Engineer: The target is a DUF4440 domain-containing protein from Candidatus Koribacter versatilis: MSSVEDEIRRVEERLRIAQLHCDPKVLDQLLDERMLLLSDGQPYFAKARIMEMYAPHAGPHLKSIHWRDSKIINFGTAAIVICRGEYISDQFNISLEFMRFWLHKGGQWKLIAGTISQPTTD

The starting nanobody is: QVQLQESGGGLVQPGGSLRLSCIASGRASSPNLLGWFRQVPGKERTFVSGINGNDSSTYYVNSVKGRFTISRDRAKNTVYLQMNSLKPEDTAVYYCAAHSLRQYKTYWGQGTQVTVSS

Predicted structure:
């Protein structure tokens, strides 16, 4: 029986790979229909936007994605992940700060909410 | 929420120059990539040049390197594309674009026509 932390590491890796390879099936499985993101002080329902941006024919041409300094806070049927995400392409390199909220529901982990910010360099 | 307005297109002879401008307005975070795409009728939009919104690194498609220069005025929220040594194959509608991973969205301007003909 896997620990919650092991299960969360697996879904975090699936999320990373699904974005990198623009895999809509895995994204659909991981993202809750009501997933709510807060960024730049504005909340929005994110699933449709994420699915559109990472559609196979329209996806960004990322060379790599890395989750750095990941911390998992275990609440049993819920977990919070905090990490720094590095996104690398031919046109940009960007570092983002994530907080992701996972909920175990219907026998699987779903990403239900999160925040995204960009660190200030100055 | 972001609105992009292009200007500076026109008709020019081969070897000539044009300077495109793109003014961003509205409430938005800084984009991850701000730049220019172009579209010839019947074909998909293609990347021309961009500026990384974080570190201001610049990028160009090979066909325009050495001829086009992208620059940014942060105080005016404006991106420029200086187009020198223009060729007929540069004829297209040029679109300003802002790409945001924090919002999972690409914002587009309405486009400005550039025509290079003798």

Where do they meet?

Analyst: Numbering each chain sequentially, the nanobody's CDR3 lies against target helix residues R49, I50, M53 and Y54 and the strand and loop around S39 to Y44. CDR1 and CDR2 reach target D90 to I94 and Q118. All structures and binding verdicts here are computed, with no experiment behind them.

Engineer: Take S57G/H99Y/K105E. S57 in CDR2 has no stable contact. In CDR3, H99 touches target M53 and F92, while K105 grazes R49 and M53.

Analyst: This mutant is far superior by the score and becomes the best design so far. Y99 meets target M53, P60 and I94, G57 stays free, and E105 forms a salt bridge with target R49. Replacing repulsion with attraction plausibly helps, though no substitution is isolated.

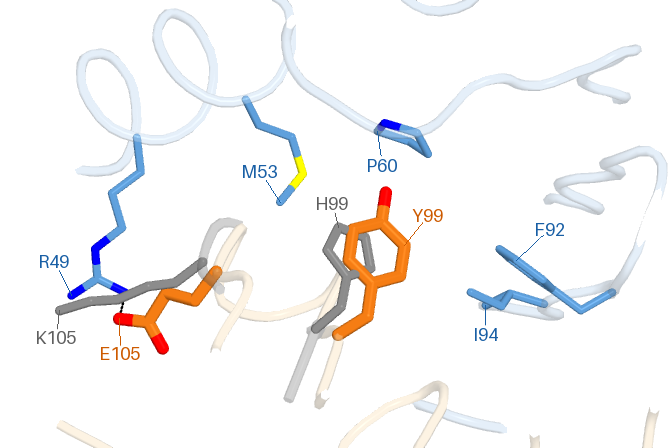
H99Y and K105E near target R49, M53, P60, F92 and I94, with old side chains gray, new ones orange and target residues blue. These views use one predicted model apiece and draw its polar contacts as dashes; the text goes by what most predictions agree on, which may be fewer bonds.

Engineer: What about G53N/Q103D? The binder's G53 skims target Q118; Q103 hydrogen-bonds to target S39 and R49 and rests on Y44.

Analyst: Expect a much weaker binder. No reliable pose emerges, so any reason is a guess: D103 may be repelled by target D40.

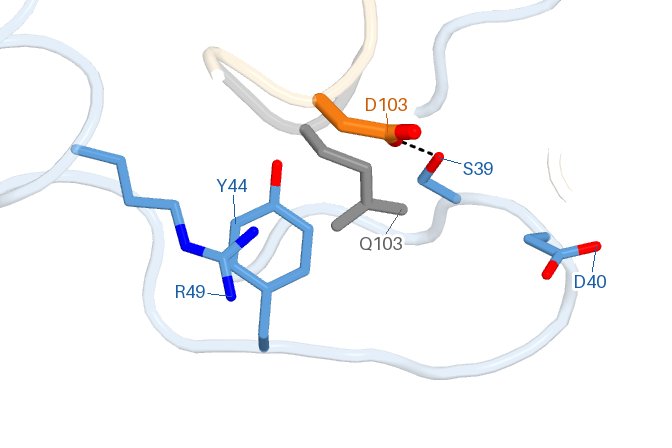
Q103D with target S39, D40, Y44 and R49.

Engineer: And N52R/Y104F? N52 hydrogen-bonds to the target's N93 backbone; Y104 nestles among target L37, R49, I50, M53, Y54 and I116.

Analyst: By the score, it is far inferior. Both replacements keep those contacts, and a few small changes elsewhere don't clearly explain the drop.

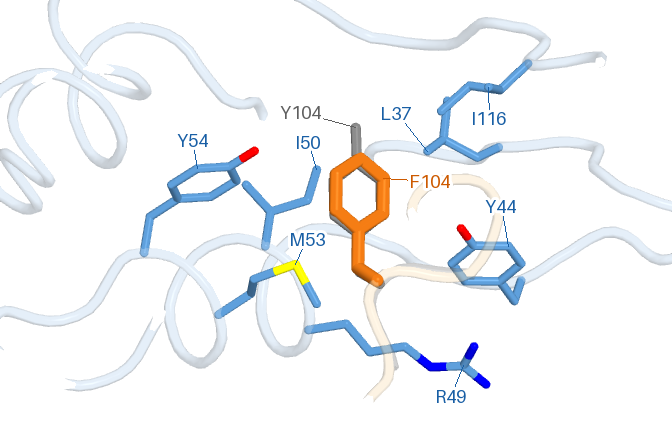
Y104F amid target L37, R49, I50, M53, Y54 and I116.

Engineer: Y59E/Y104R changes that tyrosine and CDR2's Y59, which lies on target Q91 and F92 and bonds to the N93 backbone.

Analyst: Predicted binding is much weaker, with no trustworthy pose. A charge at 104 probably suits its largely hydrophobic pocket poorly, though losing Y59 may also matter.

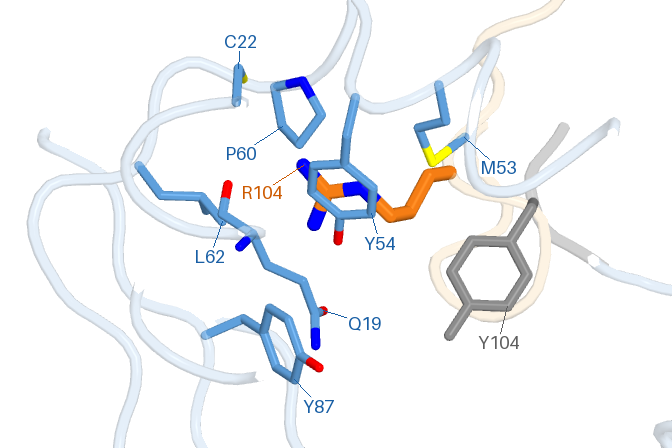
Y104R overlaid on the earlier pose, near target M53, Y54, P60 and Y87.

Engineer: How does G53E/Y99I fare? G53 is at the edge of target Q118, and Y99 covers target M53, P60 and I94.

Analyst: It is inferior by the score. E53 finds no lasting partner and I99 only brushes target M53, perhaps because branching near the backbone limits its reach.

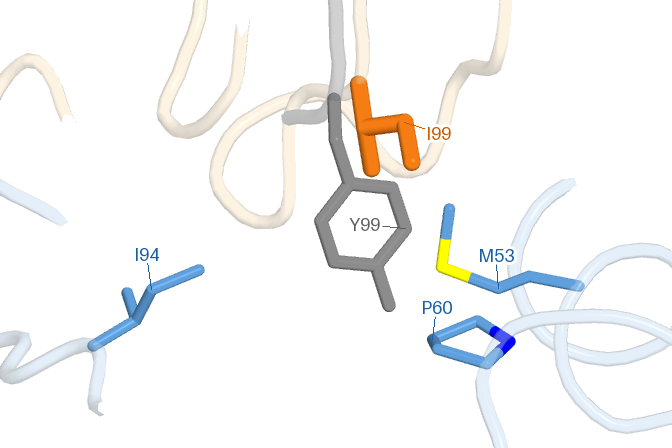
Y99I beside target M53, P60 and I94.

Engineer: N52I/Q103W replaces the amides that bond to target N93 and to S39 and R49, respectively.

Analyst: A much weaker binder is expected. W103 lies against target S39, Q42 and Y44, but I52 loses the N93 backbone bond, which a hydrocarbon side chain cannot make. That may be the cost.

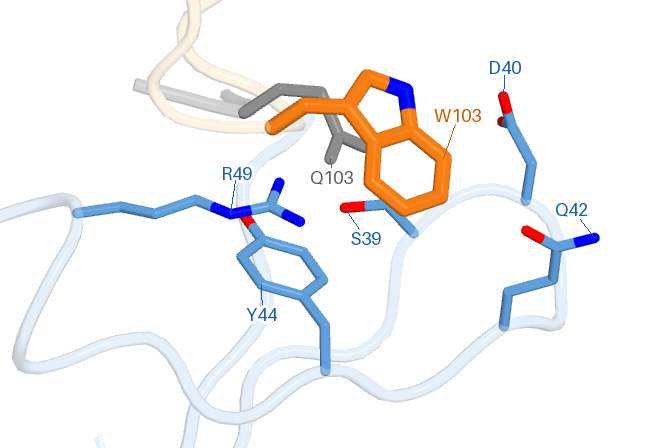
Q103W with target S39, D40, Q42, Y44 and R49.

Engineer: Consider Y59H/L101A. Y59 holds target Q91 to N93, and CDR3's L101 sits on target Y87, I94 and L96.

Analyst: The score marks it inferior. H59 loses the N93 bond, and of those three hydrophobic residues A101 reaches only L96. Both look too short.

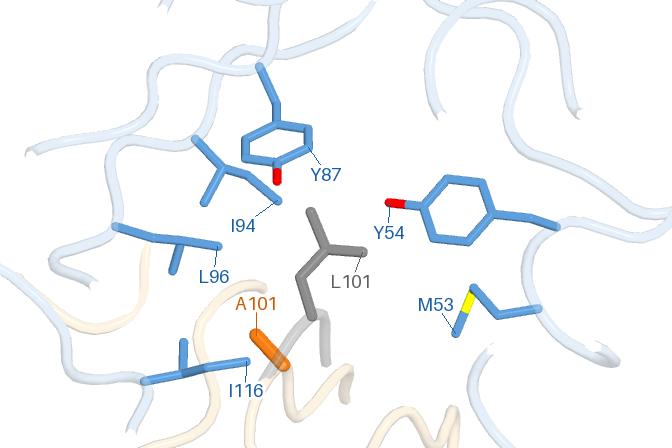
L101A near target Y87, I94 and L96.

Engineer: What of N32D/Q103F? CDR1's N32 touches target I94 and bonds to Q118; Q103 bonds to target S39 and R49.

Analyst: This is expected to be a stronger binder, and both substitutions carry forward. D32 keeps the same contacts. F103 spreads over target S39, D40, Q42 and Y44, retaining its backbone bond to R49. Broader packing may outweigh the lost side-chain bonds, though D32 could contribute.

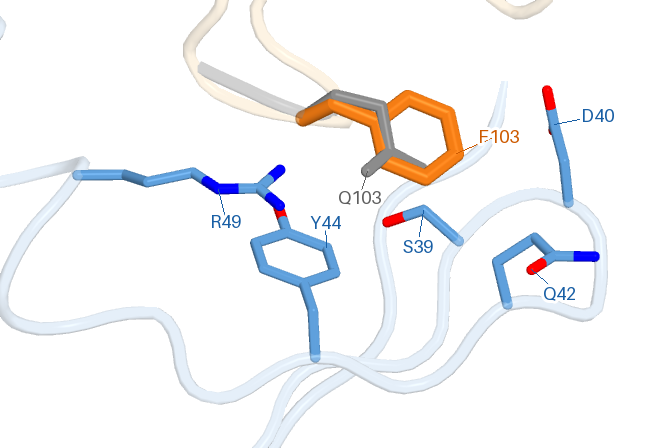
Q103F against target S39, D40, Q42, Y44 and R49.

Engineer: Then L33A/Y99L? CDR1's L33 touches target F92, and Y99 still meets target M53, P60 and I94.

Analyst: Superior by the score, it becomes the best design so far. A33 contacts target F92 and I94, L99 contacts both plus M53, and the binder's Y59 gains target D90 and another N93 bond. The smaller pair may let this target loop settle closer.

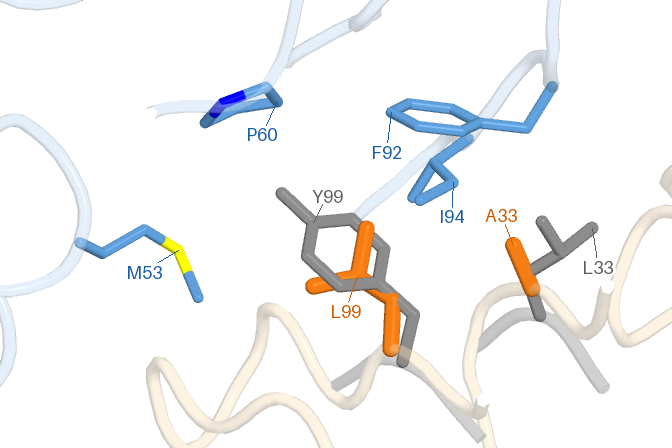
L33A and Y99L around target M53, P60, F92 and I94.

Engineer: Take R27K/Y59D. CDR1's R27 bonds to target Q42, near the like-charged R49; Y59 now spans target D90 to N93.

Analyst: It is predicted to bind far more weakly. K27 loses the Q42 bond while remaining near R49. D59 scarcely reaches target D90 and Q91, probably being too short and repelled by D90.

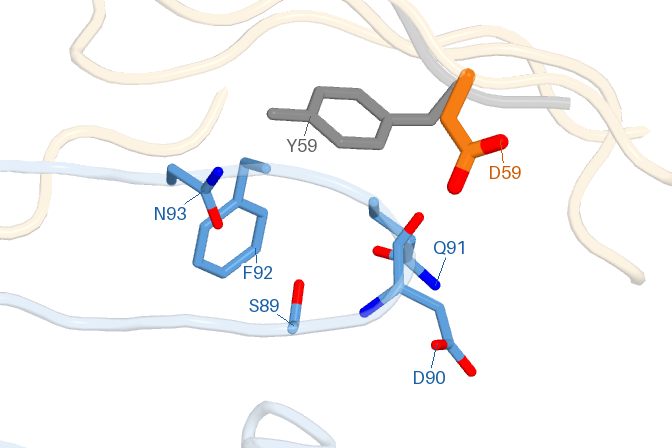
Y59D beside target S89 to N93.

Engineer: And G50A/Y59R? CDR2's G50 grazes target Q91, beside Y59's contacts with D90 to N93.

Analyst: That mutant is inferior by the score. A50 adds nothing evident. R59 keeps target Q91 and one N93 bond but loses D90 and F92, suggesting length cannot replace the ring.

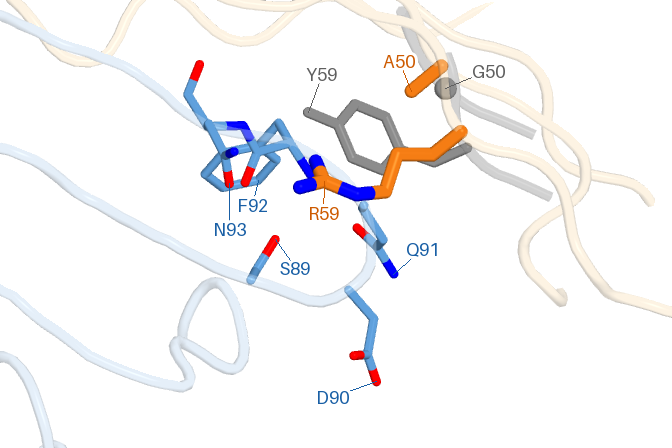
G50A and Y59R near target S89 to N93.

Engineer: What about D32Q/Y59N/F103W? D32 meets target I94 and Q118, Y59 the D90 loop, and F103 target S39, D40, Q42 and Y44.

Analyst: Expect a weaker binder. Q32 adds target L96 and W103 matches phenylalanine's contacts, but N59 holds only target Q91, making it the likeliest cause.

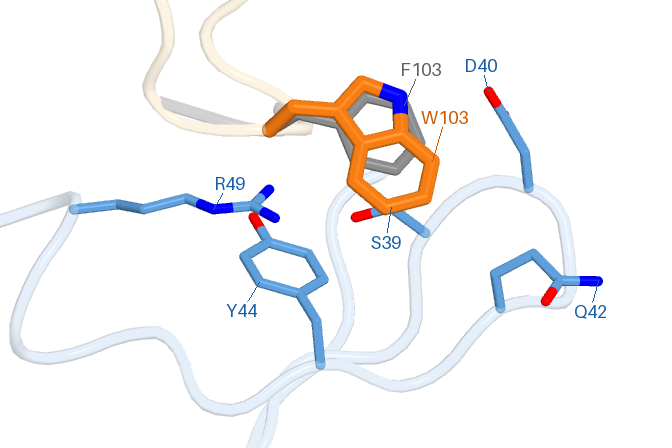
F103W with target S39, D40, Q42, Y44 and R49.

Engineer: N52Q/F103K lengthens the residue bonded to target N93 and replaces the ring lying on S39 to Y44.

Analyst: It comes out inferior by the score. Q52 keeps the bond. K103 forms a salt bridge with target D40 but gives up packing on S39, Q42 and Y44, possibly a poor trade when the binder's R102 already pairs with D40.

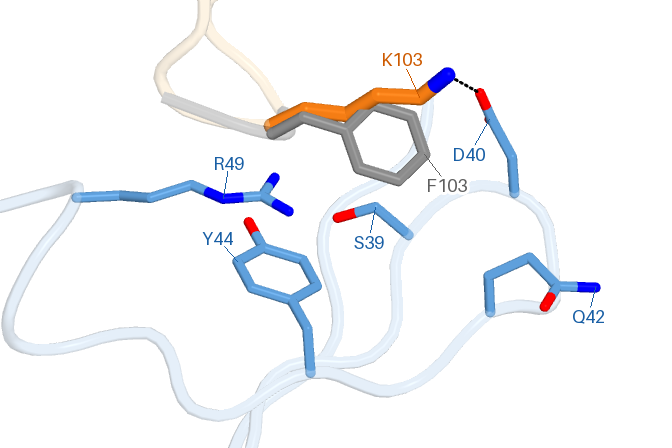
F103K near target S39, D40, Q42, Y44 and R49.

Engineer: How about N52L/E105W? N52 bonds to the target's N93 backbone, and E105 pairs with target R49.

Analyst: The prediction is a much weaker binder. L52 shifts to target F92 and W105 only skims M53. Two polar links disappear, apparently with little in return.

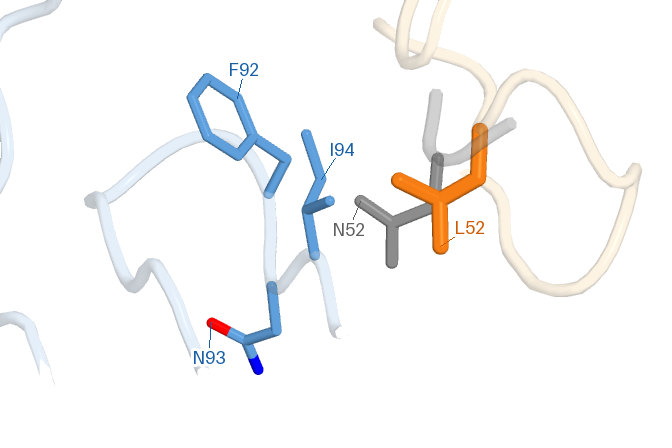
N52L beside target F92, N93 and I94.

Engineer: Consider Y59L/L101Y/F103L. The old residues cover the target's D90 loop, its Y87, I94 and L96 patch, and S39 to Y44, respectively.

Analyst: It is far inferior by the score. The pose is too uncertain to read contacts from, so the cause stays open.

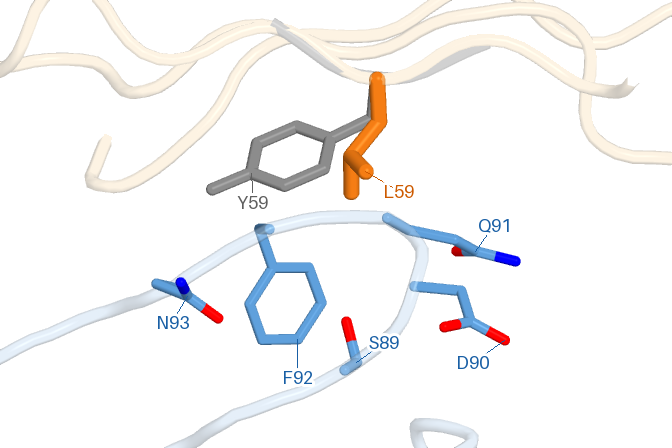
Y59L overlaid on the earlier pose, beside target S89 to N93.

Engineer: And D32E/F103W/E105S? D32 touches target I94 and Q118, F103 lies on S39 to Y44, and E105 pairs with R49.

Analyst: The score is about level, so the best design so far stays. E32 adds target L96, W103 keeps the ring's contacts, and S105 loses the salt bridge. Either that bridge is dispensable or the other substitutions compensate.

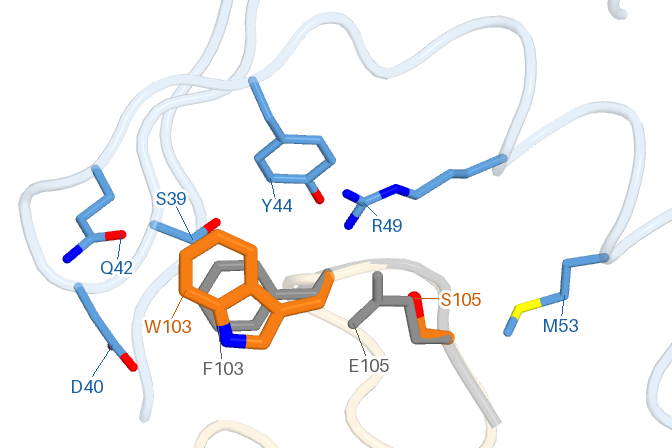
F103W and E105S with target S39, D40, Q42, Y44, R49 and M53.

Engineer: What does D32F/F103Y do? D32 bonds to target Q118 beside I94, and F103 covers target S39, D40, Q42 and Y44.

Analyst: It is expected to bind far more weakly. F32 touches target I94, L96, I116 and Q118 but loses the hydrogen bond. Y103 bonds to target D40 and leaves Q42. The binder's R102 stops packing on D40 and I116, so the added bulk may displace it.

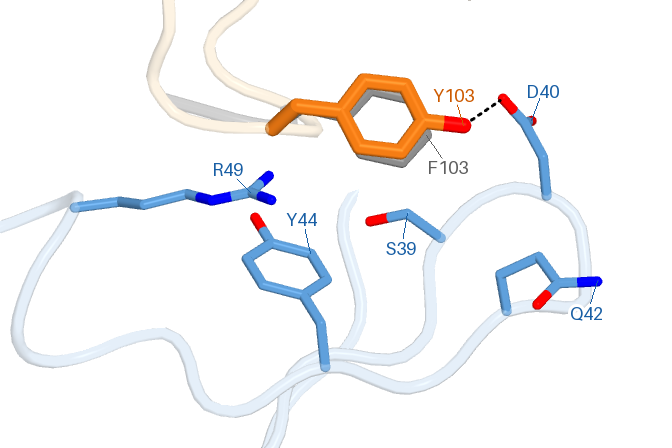
F103Y near target S39, D40, Q42, Y44 and R49.

Engineer: Which design is best overall?

Analyst: The one carrying N32D/L33A/S57G/H99L/Q103F/K105E, far superior to the start by the score, with a confidently predicted interface: QVQLQESGGGLVQPGGSLRLSCIASGRASSPDALGWFRQVPGKERTFVSGINGNDSGTYYVNSVKGRFTISRDRAKNTVYLQMNSLKPEDTAVYYCAALSLRFYETYWGQGTQVTVSS

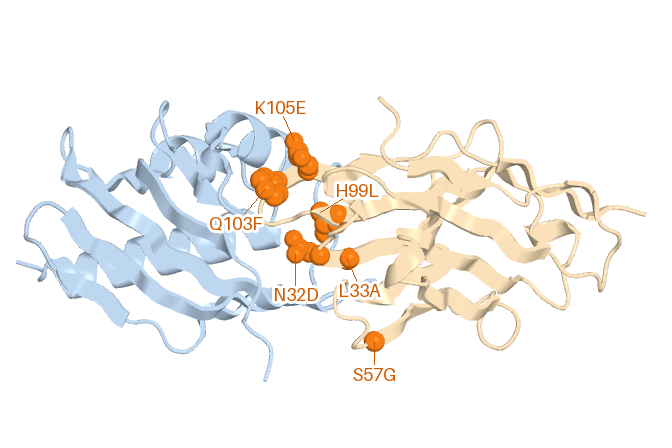
The final complex, target pale blue and binder pale orange, with side chains changed from the start as orange spheres.

Engineer: So what does this target want?

Analyst: The predictions favor a hydrophobic CDR3: Y104 in the pocket around target I50 and Y54, leucines at 99 and 101 around target I94, and phenylalanine, or perhaps tryptophan, at 103 over target Y44. R102, never varied, pairs with target D40, and E105 complements target R49, though it may be optional. Elsewhere they favor a small residue at 33, an acidic one at 32 bonding to target Q118, and N52 and Y59 holding target N93 and its neighboring loop.

They disfavor replacing N52, Y59 or Y104, putting a charge at 103, shortening 101, and placing a ring at 32. Because substitutions always come in groups, each single-position preference remains an inference.